# Mutating a nanobody against a Rhizorhabdus head-tail adaptor protein

The target was a head-tail adaptor protein from Rhizorhabdus, possibly a single domain of it.

Target sequence: MLDAVTLERLGDPILYTPSGAGVGSPIPMKAFVDHSEGVESFGATGAIVGERTVELHKTLVPARPDAQCVVRLVDLGQDFTPIDPRSDESGNWWVCKLKLKR

Starting nanobody, numbered sequentially along the chain: QVQLVESGGGLVQAGGSLRLSCAASGSTSGFNAMGWYRQAPGKQRELVATILSGGTPIYADSVKGRFTISRDNAKNTVYLQMNSLKPEDTAVYYCRHILVRDGTWFDYWGQGTQVTVSS

In silico complex, binder last:
């Protein structure tokens, strides 16, 4: 079940292009976007590596996301490719890592 | 079925203002988005502004601060207030209404209204 009030109040605006839809007609919606900071060591120097994930409600995104889909994070003005899509424990959400699209 | 009726386009001098309206007929409930796209000759259609059913607006960078999108849910109508117009804003403006019903997206487009901004 979609909790429309929580998603609208706490969710981030995105533009979602489903697989095969082309780039001219993205679907505006809300989703939960998270950004976590991580550190990867490379010899004597550490590097800060950020990861972004998105939670897409299956009522709004019924088909499993794939590498042909595009997620635009409106607040950043940047396009991302969803990777490693999985269903969450409730079964109501797709959880994806986001890779910056060049 | 949803039918879209656009109005408010026309010819205006640079620096001027126009207000576009788009009324949607038919039944709507649940998630929906209403918005405006534009297409200039020889260019691809691009997003101008859209507003989600909860009231969240999304703008193209080129129009932020100059254009304001709003909606009247009782009239099922979306408005685009266009201020500080530039010749680069000249295009056909299309109303778009998207709704989700039973896991299916329905995507409706208006016929378009010409906006011409002279220098």
């Amino acid at each position: 079940m979609l909790d429309a009030v929580t998603l609208e109040r706490l969710g981030d605006p995105i533009l979602y292009t489903p697989s095969g839809a082309g780039v001219g007609s993205p679907i505006p919606m809300k989703a939960f976007v998270d950004h976590s900071e991580g550190v990867e060591s490379f010899g004597a120097t550490g590097a800060i590596v950020g990861e972004r994930t998105v939670e897409l409600h299956k009522t709004l995104v019924p088909a499993r996301p794939d590498a042909q889909c595009v997620v635009r994070l409106v607040d950043l003005g940047q396009d991302f490719t969803p990777i490693d899509p999985r269903s969450d424990e409730s079964g109501n959400w797709w959880v994806c890592k986001l890779k910056l699209k060049r | 079925q949803v039918q879209l009726v656009e109005s408010g386009g026309g010819l205006v001098q640079a620096g001027g203002s126009l207000r576009l309206s788009c009324a949607a007929s038919g039944s709507t409930s649940g998630f929906n988005a209403m918005g405006w796209y534009r297409q200039a000759p020889g260019k691809q259609r691009e997003l101008v502004a859209t507003i989600l059913s909860g009231g969240t607006p999304i703008y193209a960078d080129s129009v932020k601060g100059r254009f304001t999108i709003s909606r009247d849910n009782a009239k099922n109508t979306v408005y685009l207030q266009m201020n500080s117009l530039k010749p680069e804003d000249t295009a056909v403006y299309y109303c778009r209404h998207i709704l989700v019903r039973d896991g299916t997206w329905f995507d409706y487009w208006g016929q378009g209204t010409q906006v011409t901004v002279s220098s």

All structures and binding effects described here were computed, and none was measured.

## CDR3, CDR2 and the target surface around P28

Design 1 made the binder mutations G55A, R96T and W105V, and ranked far worse than the starting sequence. In the parent sequence, binder R96 hydrogen bonded to the backbone of target S25 and P26. Binder W105 lay against target I27, M29 and L60 and hydrogen bonded to the L60 backbone, while binder G55 had no lasting contact. The variant could not be placed reliably. Shortening two well-connected side chains was a plausible cause, though the three mutations could not be separated.

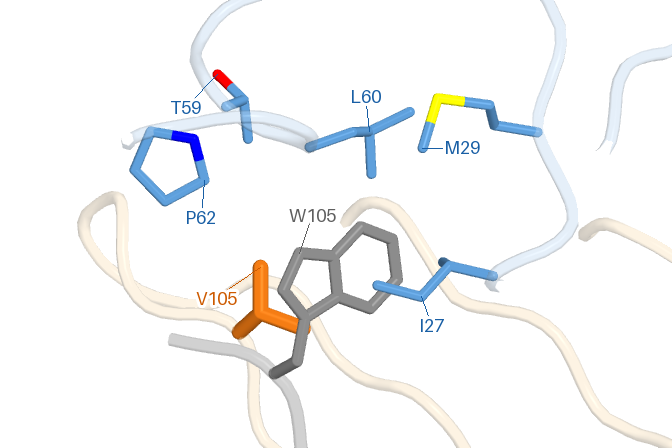
W105V beside target I27, M29 and L60, with the old side chain in gray, the new one in orange and target residues in blue. These views use one predicted model apiece and draw its polar contacts as dashes; some don't hold up in repeat predictions, and the text doesn't count them.

Design 2 combined I58L, V100Y and W105V, and predicted binding was reduced. In CDR2, I58 had covered target P13, L15 and V74, but leucine reached only P13. In CDR3, valine at 105 merely brushed target T59 and L60. The new Y100 added contact with target I27 and a hydrogen bond to the P28 backbone, which apparently did not repay the lost hydrophobic surface.

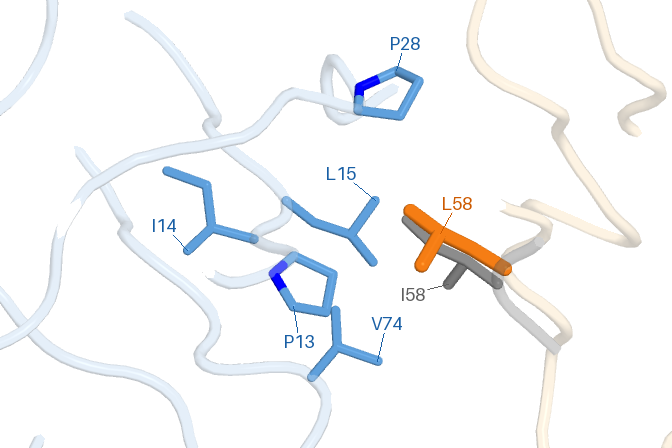
I58L near target P13, L15 and V74.

With G54R, I58D and R96Y, design 3 scored far below the parent sequence. No dependable binding mode emerged. Aspartate at 58 would bring a charge to a nonpolar patch, and tyrosine at 96 lacks arginine's flexible set of hydrogen bond donors. Either could have outweighed any attraction between the new R54 and target E8, which the glycine had only grazed.

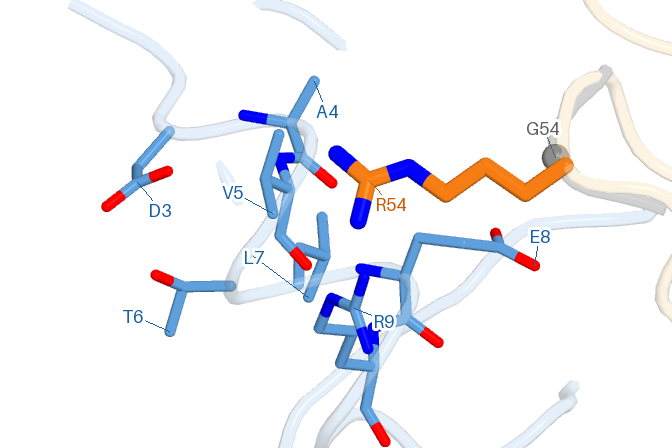
G54R near target E8, with the variant overlaid on the earlier pose.

Design 4 paired R96T with W105I and ranked worse. Threonine made no lasting contact, probably being too short to reach the backbone of target S25 and P26. Isoleucine kept target L60 but gave up I27, M29 and the tryptophan's hydrogen bond. A salt bridge appeared between binder D61 and target R72, without making up the difference.

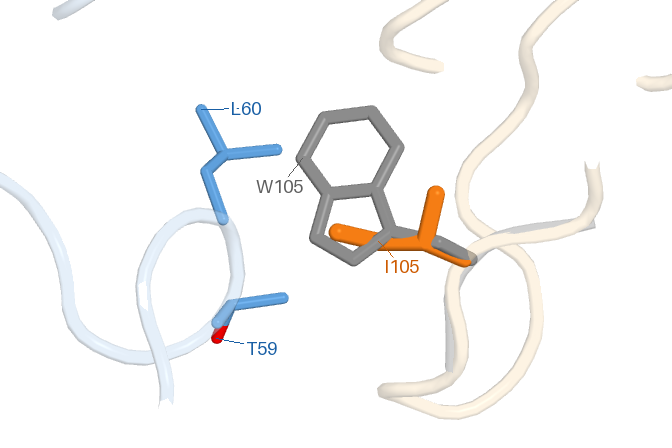
W105I beside target T59 and L60, with the old binder overlaid on the new pose.

In design 5, T50F and I58L greatly reduced predicted binding. Binder T50 had rested against target P28, and the variant had no trustworthy pose. Since I58L had still allowed a pose in design 2, a phenyl ring crowding the proline was a reasonable suspect, though an unproven one.

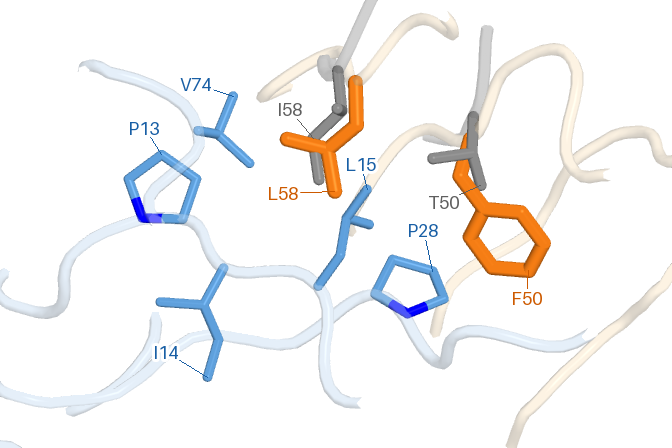
I58L and T50F near target P13, L15, P28 and V74.

T50I and G55K made up design 6, which ranked far worse. The complex was again uncertain. Isoleucine is bulkier than threonine and may have fitted poorly against target P28. Binder G55 had no regular contact to lose, but replacing a loop glycine can strain the backbone, so that mutation could equally have been responsible.

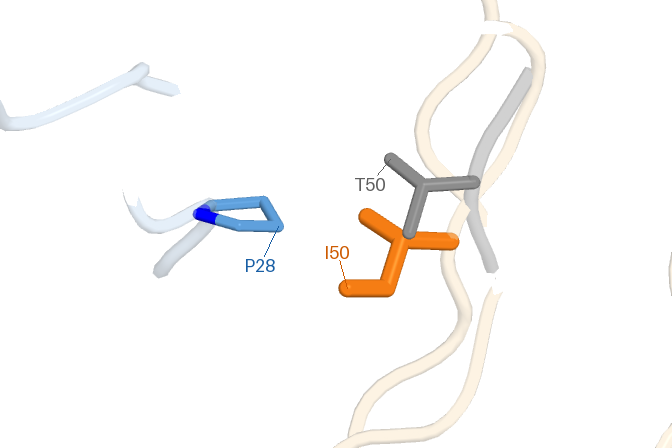
T50I next to target P28.

Design 7 carried F31L, I58V and G103I, and scored far below the parent sequence. Binder F31 in CDR1 had leaned on target L60, and G103 had skimmed target T59 and P62. The variant gave no reliable pose to inspect. Trimming the hydrophobic side chains at 31 and 58 may have loosened the fit, or a branched residue at 103 may have distorted CDR3.

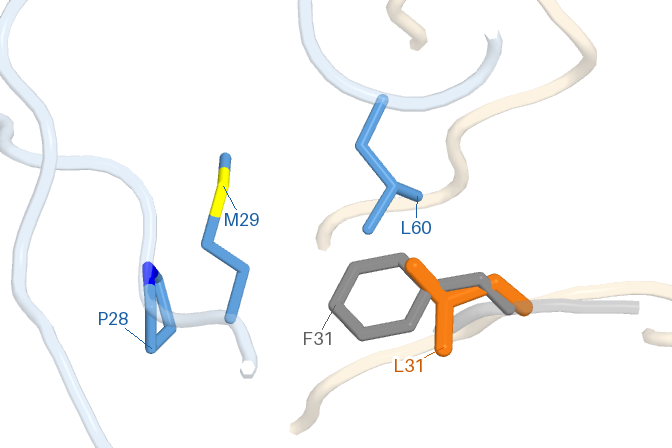
F31L near target P28, M29 and L60, with the variant overlaid on the earlier pose.

Design 8 tested I58M alone, and predicted binding was reduced. Even this conservative mutation left the pose uncertain. Methionine is hydrophobic but unbranched and flexible, which suggested that the patch formed by target P13, L15 and V74 depended on isoleucine's shape as well as its nonpolar character. The starting sequence was still the parent at this point.

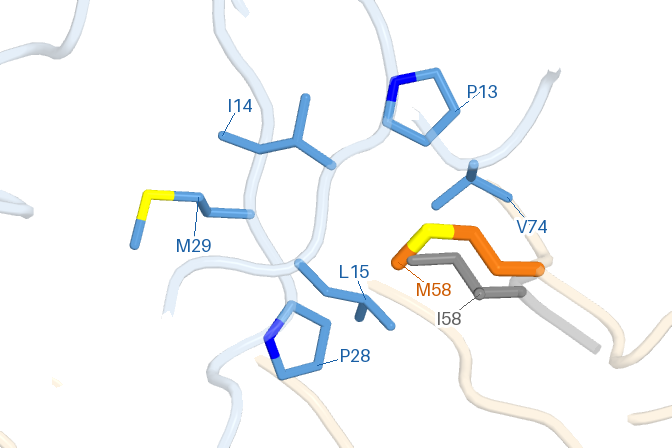
I58M near target P13, L15 and V74.

## CDR1 and its neighbors around target M29 and K30

Design 9 introduced N32Y, V100I and G103N, and ranked better. Binder N32 had made no lasting contact, whereas tyrosine lay against target M29 and L60, a hydrophobic surface well suited to a ring. Neither I100 nor N103 held a contact in this model. Binder F31 left target L60, and binder T56 lost its hydrogen bond to target K30. The tyrosine was the likeliest source of the gain, although it was not tested alone. All three mutations passed into the new parent sequence.

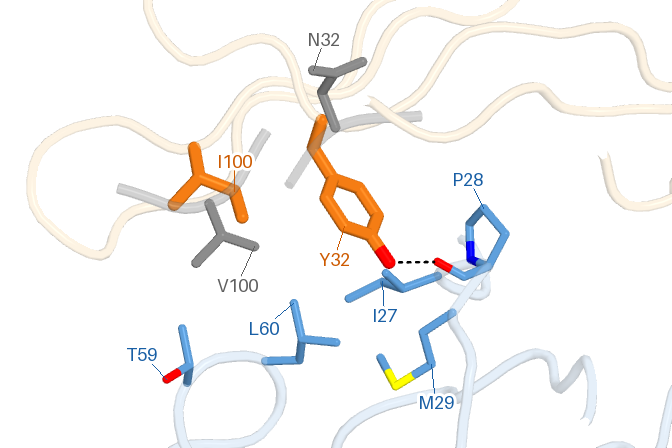
N32Y and V100I near target M29, T59 and L60.

For design 10, the mutations G54L, R96W and D107N sharply reduced predicted binding. Leucine at 54 gained contact with target V5 and E8, including a backbone hydrogen bond to E8, and N107 just reached target S25. However, tryptophan at 96 traded the arginine's hydrogen bond to the target P26 backbone for contact with P28, and binder I98 lost its hold on that proline. The new contacts seemed a poor exchange for the original CDR3 arrangement.

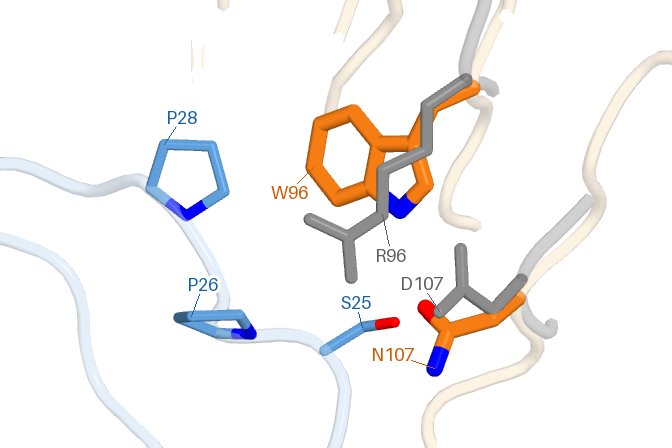
R96W and D107N near target S25, P26 and P28.

Design 11, with L52I and I58T, ranked far worse. In the parent sequence, binder L52 sat against target P28 and K30, and binder I58 against target P13 and V74. The variant could not be docked with confidence. Moving the branch point at 52 and adding a hydroxyl at 58 may both have disturbed a closely fitted CDR2 surface.

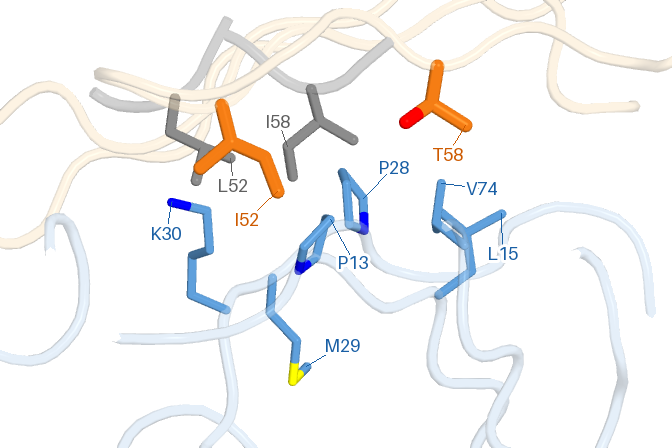
L52I and I58T near target P13, P28, K30 and V74.

F31Y and P57I came together in design 12, and predicted binding was improved. Neither position held a lasting target contact before or after, so direct contacts did not explain the result. Binder T56 did regain its hydrogen bond to target K30, perhaps because replacing the adjacent proline let CDR2 settle differently. Both mutations were carried forward in the parent sequence.

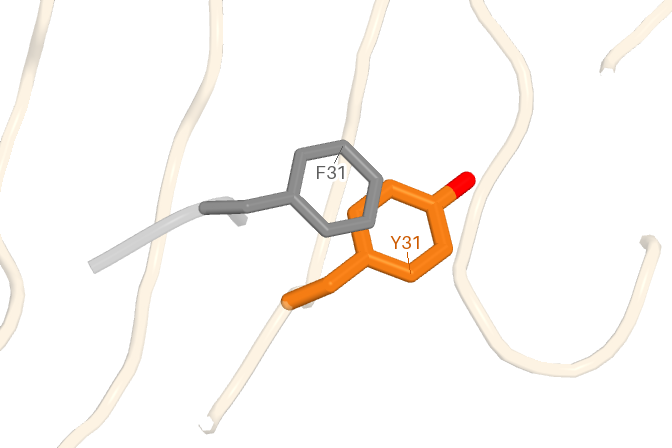
F31Y, with no target residue close enough to be drawn.

Design 13 brought in A33W, G54N and R96W, and scored far below that parent. The binder shifted on the target. Where A33 had lightly touched target P28, tryptophan reached target E8 and K30, while N54 only grazed K30. W96 again met target P28 instead of bonding to the P26 backbone. Binder Y32 lost target M29 and L60, along with a hydrogen bond it had by then formed to the K30 backbone. The added bulk probably pushed the binder out of position.

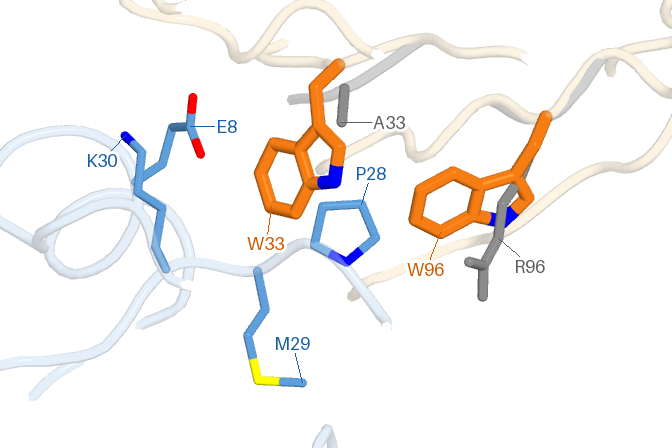
A33W and R96W near target E8, P28 and K30, with the old binder overlaid on the new pose.

Design 14 changed only R96L and ranked far worse. Leucine cannot replace the arginine's side-chain hydrogen bond to the target P26 backbone, and no reliable pose remained. With nothing else mutated, this was the clearest evidence that position 96 mattered, most likely as a long donor reaching exposed backbone carbonyls.

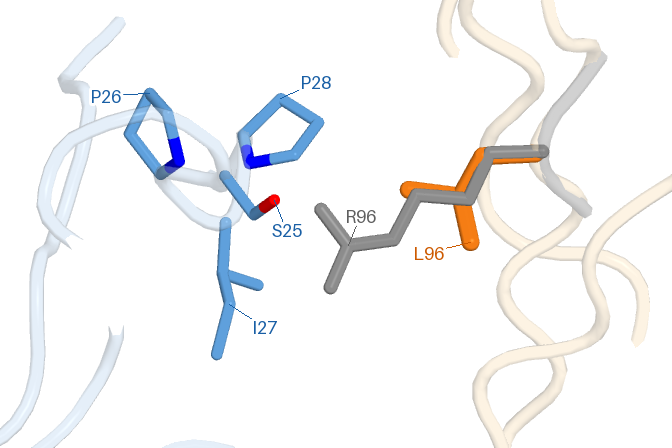
R96L near target S25 and P26, with the variant overlaid on the earlier pose.

The mutations Y32F, L52Y and I100E in design 15 strongly reduced predicted binding. The pose moved, and phenylalanine at 32 only brushed target P28 and M29, with no hydroxyl to bond to the K30 backbone. Tyrosine at 52 lost the leucine's contacts with target P28, M29 and K30. Glutamate at 100 lost target T59 and L60, which isoleucine had reached in this parent. With all three positions disengaged, no single mutation could be blamed.

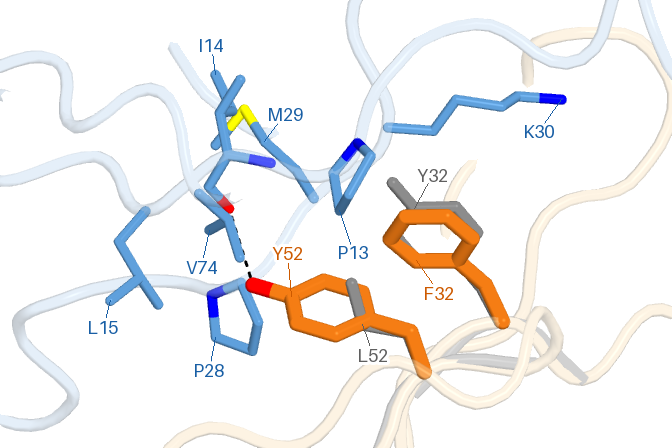
Y32F and L52Y near target P28, M29 and K30, with the old binder overlaid on the new pose.

## The target's L60 and S25 loops, and the CDR2 face

Design 16 made the single mutation W105L and scored above the parent sequence. By this stage the tryptophan's only firm contact was target I27, whereas leucine settled against target L60. Binder D61 lost a salt bridge to target R72, yet the net effect was favorable. Valine and isoleucine at 105 had appeared in poorer designs, but alongside other mutations and before Y32 was present. Leucine's shape, the changed surroundings or both may have made the difference. W105L joined the parent sequence.

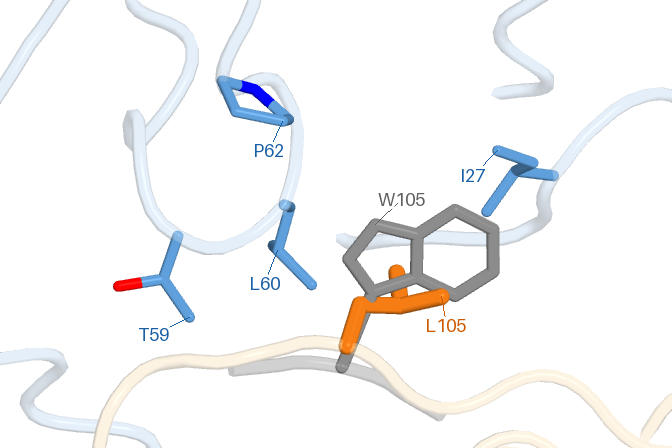
W105L near target I27, T59 and L60.

Design 17 combined R96Y with I100V and ranked far worse. Like tryptophan before it, tyrosine at 96 lay against target P28 and gave up the arginine's backbone hydrogen bonds, here to target S25 and P26. Binder framework residues R45 and W109 also lost target G24 and S25, suggesting that the arginine helped hold this whole loop close. Valine at 100 only skimmed target L2, T59 and L60, and the return of the D61 salt bridge to target R72 did not compensate.

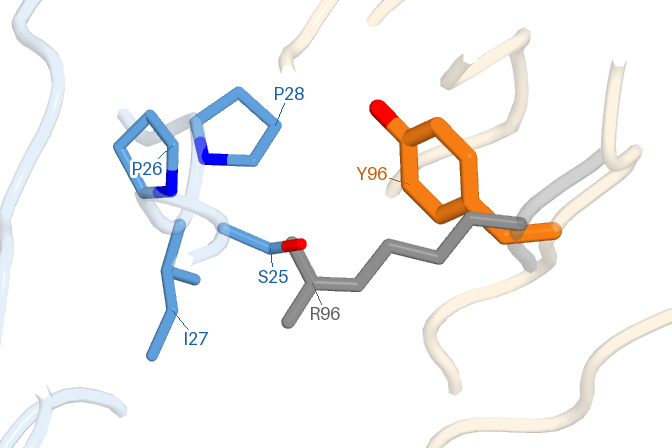
R96Y near target S25, P26 and P28.

With T56Y, R96E and L105S, design 18 showed a large reduction in predicted binding. Binder T56 had hydrogen bonded to target E8 and K30. Tyrosine instead lay against target P13 and K30 and bonded to target D75. Glutamate at 96, a poor partner for backbone carbonyls, made no lasting contact, and binder Y37, R45 and W109 lost their contacts with target G24 and S25. Serine at 105 let go of target L60.

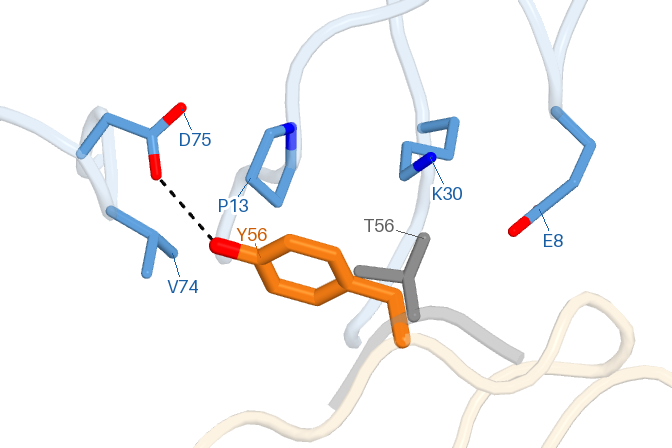
T56Y near target E8, P13, K30 and D75.

Design 19 tested T50D alone, and predicted binding was essentially unchanged. Aspartate rested against target P28 as threonine had. Nearby contacts rearranged, with binder Y32 moving its hydrogen bond from the target K30 backbone to that of P28. Given the earlier designs with phenylalanine and isoleucine, position 50 seemed to accept a small polar residue more readily than a bulkier nonpolar one. The mutation was not kept.

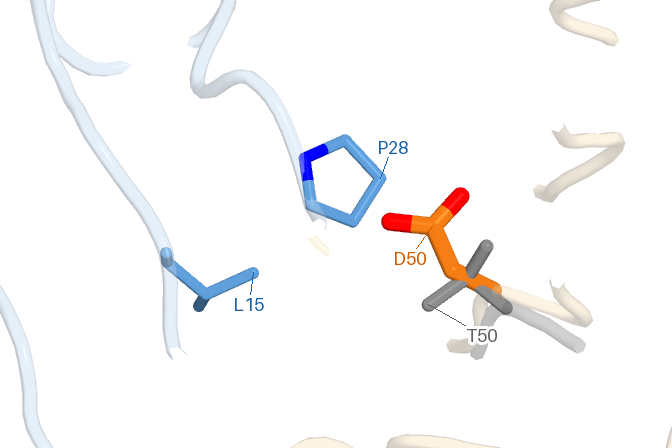
T50D near target L15 and P28.

## The interface as a whole

The best design was design 16, carrying F31Y, N32Y, P57I, V100I, G103N and W105L. It ranked far better than the starting nanobody, and its interface was predicted with confidence.

Final sequence: QVQLVESGGGLVQAGGSLRLSCAASGSTSGYYAMGWYRQAPGKQRELVATILSGGTIIYADSVKGRFTISRDNAKNTVYLQMNSLKPEDTAVYYCRHILIRDNTLFDYWGQGTQVTVSS

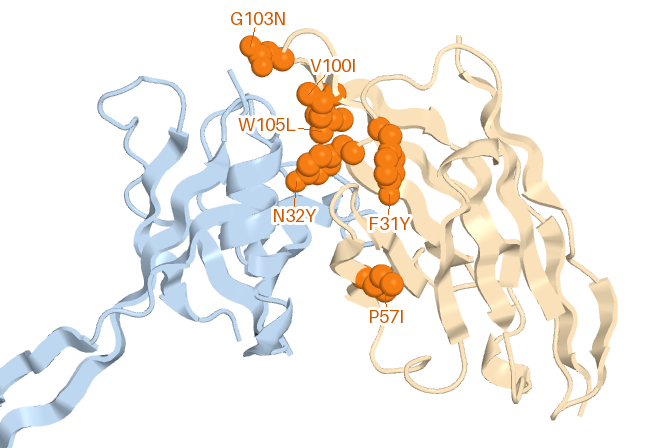
The final complex, with the target in pale blue, the binder in pale orange and side chains that differ from the start as orange spheres.

The predictions favored a binder that followed the target from G24 to K30 and covered the hydrophobic patches on either side. Arginine at binder 96 supplied hydrogen bonds to the backbone of target S25 and P26, supported by framework Y37, R45 and W109. Isoleucine at 58 fitted target P13, L15 and V74, with binder L47 also on L15. Binder T50, L52 and I98 surrounded target P28, and T56 provided a small polar link to target E8 and K30.

Around target L60, the predictions favored leucine at binder 105 and a design with tyrosine at 32, whose ring covered target M29 and L60 while it hydrogen bonded to the K30 backbone. Binder I100 met target T59, and N103 bonded to the target L2 backbone, although their individual value was not established.

The changes to avoid were above all replacements of binder R96 or I58, since every design containing one ranked worse. Bulkier residues at 33 or 50, other shapes at 52 and loss of the glycines at 54 or 55 also accompanied reduced predicted binding, but only in combination with other mutations. New contacts elsewhere did not rescue designs that gave up the backbone hydrogen bonds from position 96.